The target was a DUF721 domain-containing protein from a Planctomycetaceae bacterium.

Target sequence: MSLKSLFQIITGQAKLKRLAENLAHACSSVVWQKVESRIDTMTHSQARGYVRVKAGRTVRLILSDTLRRNLIPPRHQTKVLELTMDAIVEQALLKYRGQQPQTLGLQRAA

Starting antibody Fv, numbered sequentially along each chain: VH: QVQLVQSGAEVKKPGSSVKVSCKASGYTFTDYFIHWVRQAPGQGLEWMGWIYPSDGGSQYNEKFKGRVTITADKSTSTAYMELSSLRSEDTAVYYCARADEYFDYWGQGTTVTVSS VL: DIQMTQSPSSLSASVGDRVTITCKASQNILDELAWYQQKPGKAPKSLISSASILESGVPSRFSGSGSGTDFTLTISSLQPEDFATYFCQQDYSKTITFGQGTKVEIK

All structures and binding effects described here were inferred by computation, and none was observed experimentally.

The first trial combined two light-chain mutations, E to W at position 32 and Y to A at position 92, and ranked lower than the starting design. Light E32, in CDR-L1, had formed salt bridges with target K34 and K54, while light Y92, in CDR-L3, had rested against target S37 and made a backbone hydrogen bond with it. The variant could not be placed reliably on the target, so neither the added bulk nor the lost ring could be singled out. The starting design remained the baseline.

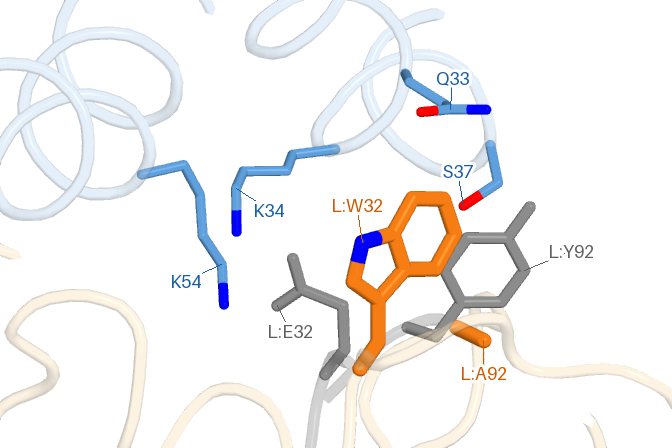
Light E to W at position 32 and Y to A at position 92 with target Q33, K34, S37 and K54, showing old side chains in gray, new ones in orange and target residues in blue. Throughout, dashed lines are the polar contacts of just the one model drawn; the text follows the consensus of the predictions, so the two can differ.

With E to N at light position 32 alone, predicted affinity rose. The neutral amide gave up the glutamate's salt bridges and hydrogen-bonded to target K54 instead. Light I53 also came against target L61, and light D91 lost its salt bridge to target R38. Since light D31 and D91 already supplied negative charge to these lysines, a compact polar residue may have fitted better than another acid. This variant became the baseline.

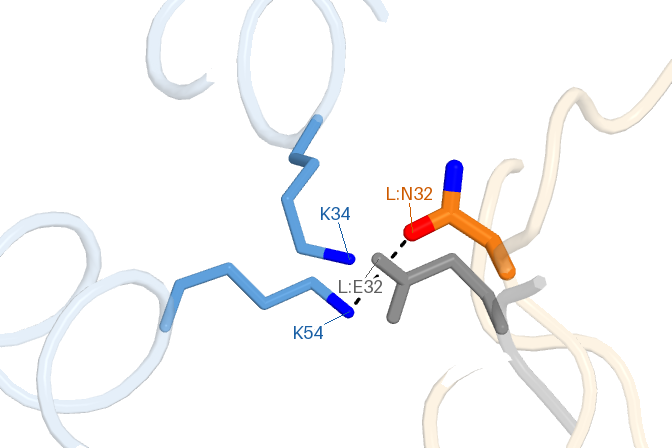
Light E to N at position 32, with target K34 and K54.

Pairing D to Y at heavy position 100 with S to Y at light position 50 was predicted to impair binding severely. Heavy D100, in CDR-H3, had only grazed target V53 and R57, and light S50, in CDR-L2, had hydrogen-bonded to target K34. No dependable model of the complex emerged to show how the larger rings sat, and the pair was discarded.

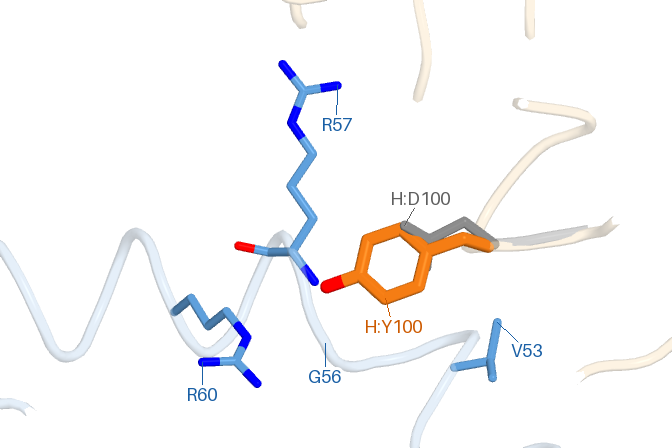
Heavy D to Y at position 100, with target V53, G56, R57 and R60.

A variant carrying Y to V at heavy position 32 and D to S at light position 91 scored far below the baseline. Heavy Y32, in CDR-H1, had covered target V53, and light D91 had made a salt bridge with target K54 and a backbone hydrogen bond with target R38. The new binding mode was uncertain. Reduced nonpolar contact, the missing charge or both could have been responsible, and neither mutation was kept.

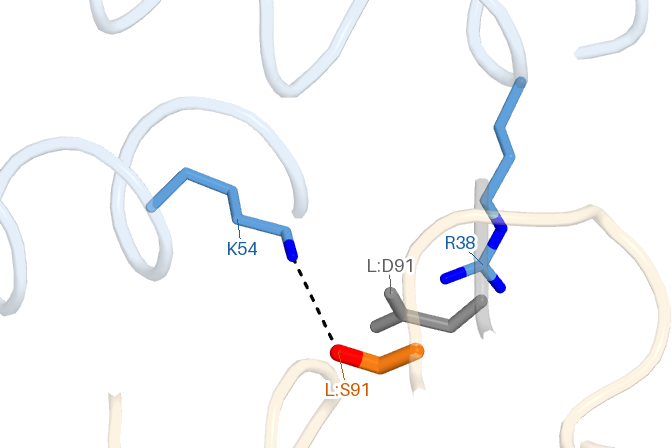
Light D to S at position 91, with target R38 and K54.

Predicted affinity fell sharply with D to Q at heavy position 55. This CDR-H2 aspartate had hydrogen-bonded to target T43 and Q46 and lain against the latter, where a target loop led into a helix. Although the variant yielded no trustworthy structure, the result suggested that a longer, neutral amide could not replace the short carboxylate. The aspartate stayed.

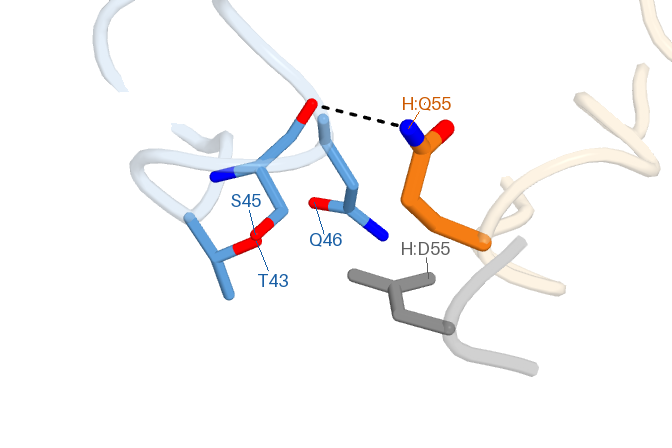
Heavy D to Q at position 55, with target T43, S45 and Q46.

Together, A to E at heavy position 99 and S to Y at light position 50 were predicted to be beneficial. The CDR-H3 alanine had scarcely reached target V53, whereas the glutamate formed salt bridges with target R38 and K54. Light Y50 exchanged the serine's hydrogen bond for packing against target K34 and T58. Heavy E101 gained hydrogen bonds with target V53, K54 and T58, although its salt bridge to target R57 disappeared, as did that between light D31 and target K34. An acid between basic residues and a ring along a lysine's hydrocarbon stem were both plausible gains, and both entered the baseline.

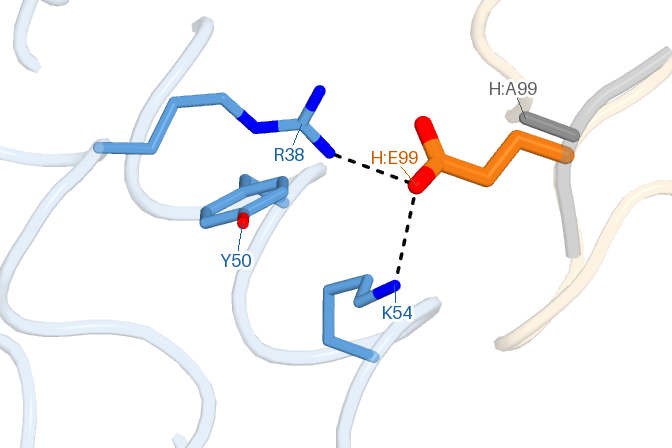
Heavy A to E at position 99, with target R38, Y50 and K54.

The heavy-chain combination of F to M at position 33 and S to H at position 54 ranked much lower. Heavy F33 had lain across target M42, Q46, G49 and Y50, while heavy S54 had only brushed target S45. A flexible methionine may have covered this surface less well than a flat ring, but without a credible model the histidine could not be excluded as the cause. Both were dropped.

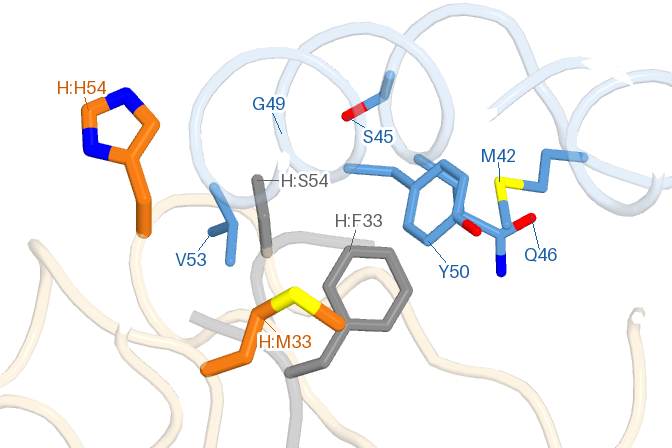
Heavy F to M at position 33 and S to H at position 54, with target M42, S45, Q46, G49, Y50 and V53.

On its own, S to Y at heavy position 54 was predicted to be neutral. The ring settled against target S45, which also gained a hydrogen bond with heavy D55. This CDR-H2 position apparently had room for a large residue, but the added contact brought no clear advantage, and serine was retained.

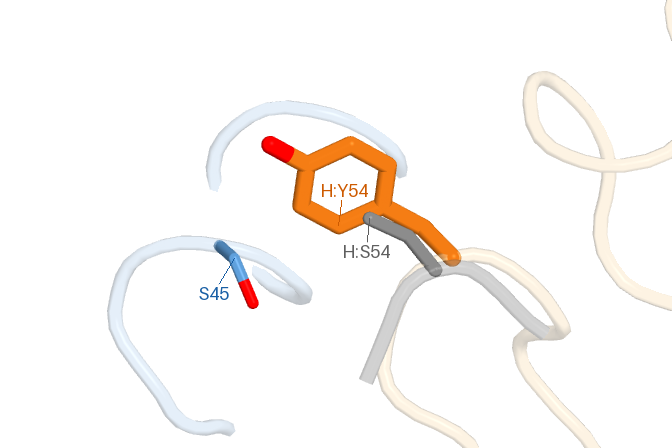
Heavy S to Y at position 54, with target S45.

The mutation G to S at heavy position 57 was predicted to be strongly deleterious. The serine turned a marginal contact with target Q46 into packing and a hydrogen bond. However, heavy Y32 lost contact with target V53, heavy F33 with target M42, and heavy W50 with target Q46, although the tryptophan now met target Y50. Even a small side chain in this part of CDR-H2 seemed to unseat the surrounding aromatics, perhaps by crowding them or changing the loop's shape. Glycine was kept.

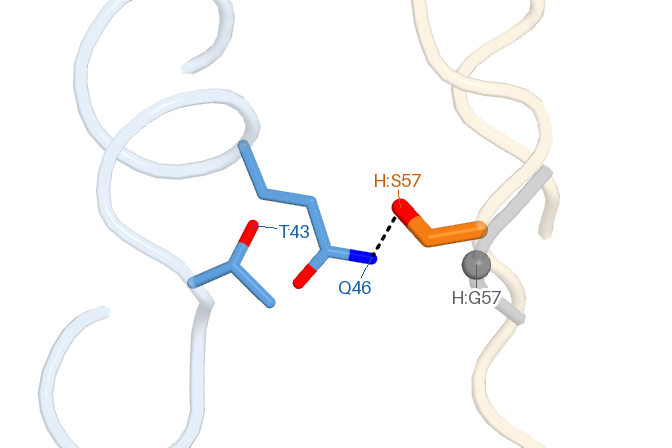
Heavy G to S at position 57, with target T43 and Q46.

A variant with D to I at heavy position 100 scored about level with the baseline. Like the aspartate, the isoleucine hardly engaged the target, only skimming V53 and K54. Nearby, heavy E101 traded its salt bridge to target K34 for one to target R57. Hydrophobicity alone appeared to offer little here, and the baseline stood.

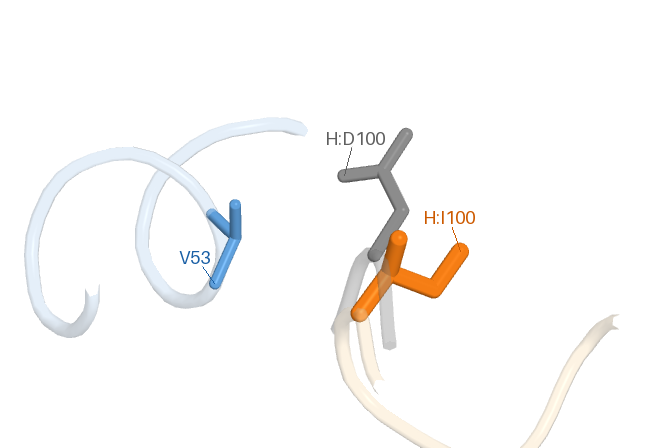
Heavy D to I at position 100, with target V53.

Combining D to N at heavy position 55 with D to E at light position 91 lowered predicted affinity greatly. The first mutation removed the charge beside target T43 and Q46, and the second lengthened the acid paired with target K54. The complex could not be modelled with confidence. The loss was consistent with a need for aspartate at either site, although it did not separate them, and both aspartates were retained.

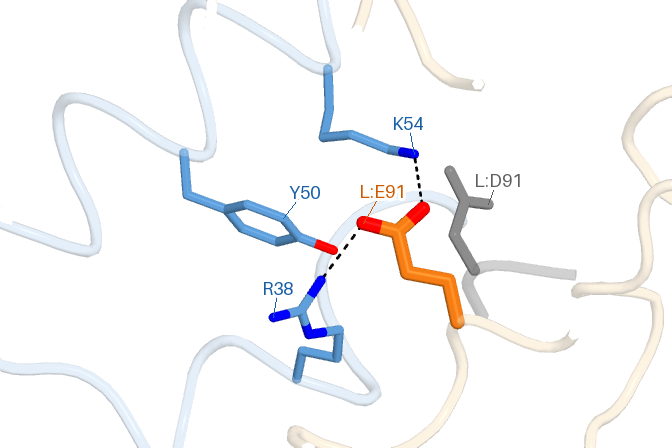
Light D to E at position 91, with target R38, Y50 and K54.

The mutation E to P at heavy position 99 ranked lower than the baseline. Proline lost the salt bridges to target R38 and K54 and made only faint contact with target V53. Heavy E101 also lost its backbone hydrogen bonds with target V53 and K54, while light Y50 gained hydrogen bonding to that lysine. This supported a contribution from the glutamate, which was kept, although proline may also have distorted CDR-H3.

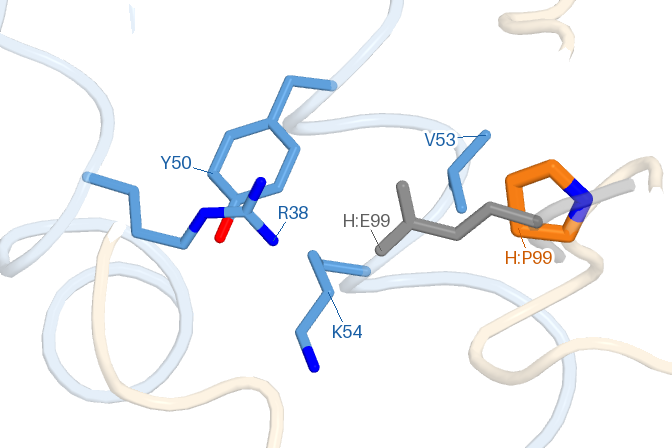
Heavy E to P at position 99, with target R38, Y50, V53 and K54.

Introduced alone, D to Y at heavy position 100 was predicted to improve binding. The ring lay along the target helix over V53, G56 and R57 and hydrogen-bonded to the R57 backbone, and light D91 regained its salt bridge to target R38. Tyrosine seemed to provide the reach, flat face and hydroxyl that isoleucine lacked, and it joined the baseline. The same tyrosine had ranked far lower when paired with light Y50 earlier, before heavy E99 was present. Its value may therefore have depended on that neighboring glutamate, perhaps because the loop then kept an acid when heavy D100 was replaced.

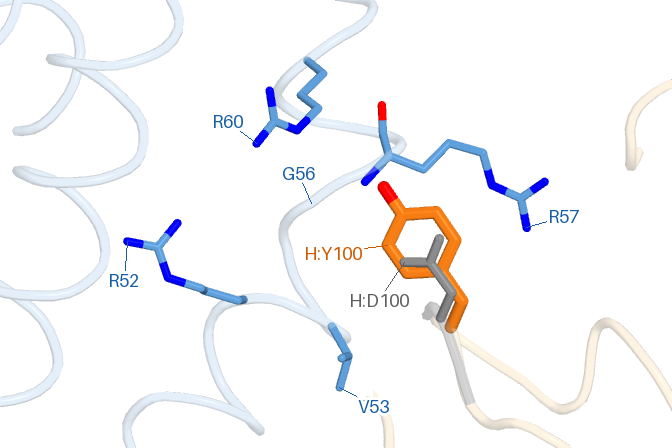
Heavy D to Y at position 100, with target R52, V53, G56, R57 and R60.

The pair Y to F at heavy position 102 and Y to K at light position 92 scored above the baseline. Either ring at the CDR-H3 position made only slight contact with target K54. Light K92 kept the backbone hydrogen bond to target S37 and replaced the tyrosine's packing with a salt bridge to target E36, in the same loop. Light D31 recovered its salt bridge to target K34, while light D91 lost that to target R38. The new charge pair was a plausible explanation but was not isolated, and both mutations were carried forward.

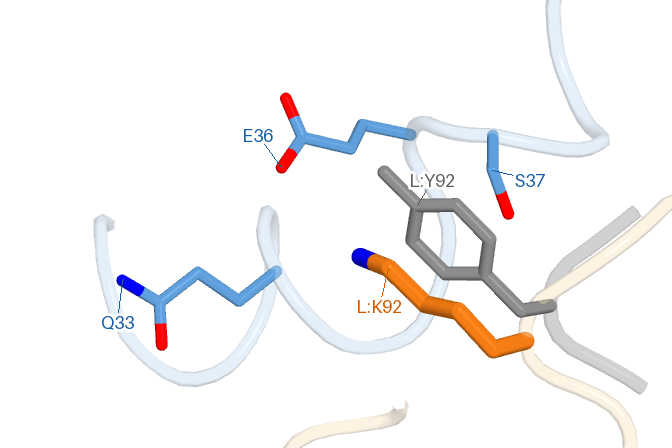
Light Y to K at position 92, with target Q33, E36 and S37.

Predicted affinity was essentially unchanged by Y to F at heavy position 52 together with K to Y at light position 92. Heavy F52, in CDR-H2, packed against target S45, Q46 and G49 as the tyrosine had, suggesting that the hydroxyl was dispensable. Light Y92 gave up the salt bridge to target E36 and again rested on S37. Unless the two effects cancelled, that salt bridge was worth little, and heavy F102 may have contributed to the preceding gain in a way its contacts did not explain. The baseline was retained.

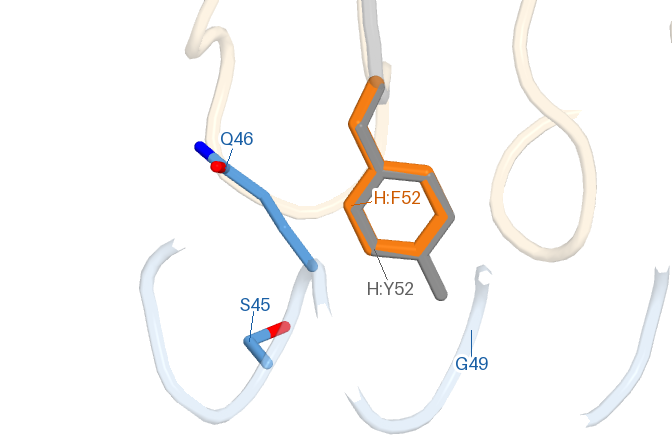
Heavy Y to F at position 52, with target S45, Q46 and G49.

The best design carried heavy E99, Y100 and F102 and light N32, Y50 and K92. It ranked far higher than the starting design, and its interface was predicted with confidence.

Best design: VH: QVQLVQSGAEVKKPGSSVKVSCKASGYTFTDYFIHWVRQAPGQGLEWMGWIYPSDGGSQYNEKFKGRVTITADKSTSTAYMELSSLRSEDTAVYYCAREYEFFDYWGQGTTVTVSS VL: DIQMTQSPSSLSASVGDRVTITCKASQNILDNLAWYQQKPGKAPKSLISYASILESGVPSRFSGSGSGTDFTLTISSLQPEDFATYFCQQDKSKTITFGQGTKVEIK

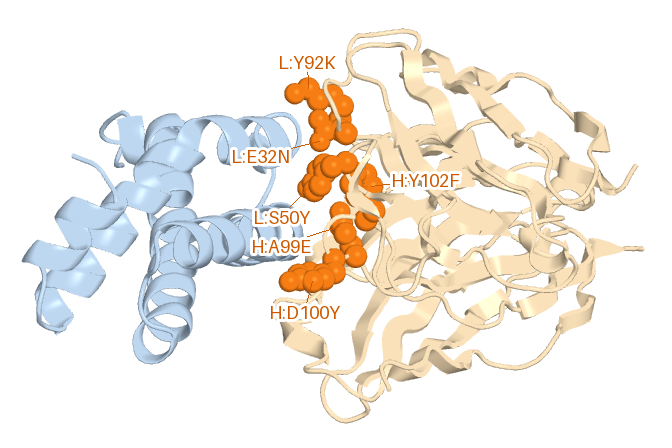
The final complex, with the target in pale blue, the binder in pale orange and side chains that differ from the start as orange spheres.

Overall, the predictions favored aromatic coverage of the target surface from M42 to R57, supplied by heavy Y32, F33, W50, Y100 and a ring at heavy position 52, with light Y50 against target K34 and T58. They also favored well-placed acids: heavy E99 and light D91 at the basic patch of target R38 and K54, heavy E101 and light E55 at target R57, light D31 at target K34, and heavy D55 at target T43 and Q46. Light K94 met target D40, while light position 92 appeared to accept lysine or tyrosine. Negative charge was not preferred everywhere, as asparagine ranked above glutamate at light position 32.

The predictions argued against a side chain at heavy position 57, proline at heavy position 99 and replacement of heavy D55. Changes to heavy Y32, heavy F33 and light D91 were also disfavored, although these were tested only in pairs. Extra bulk at heavy position 54 brought no predicted benefit, and tyrosine at heavy position 100 was favored only with heavy E99 beside it.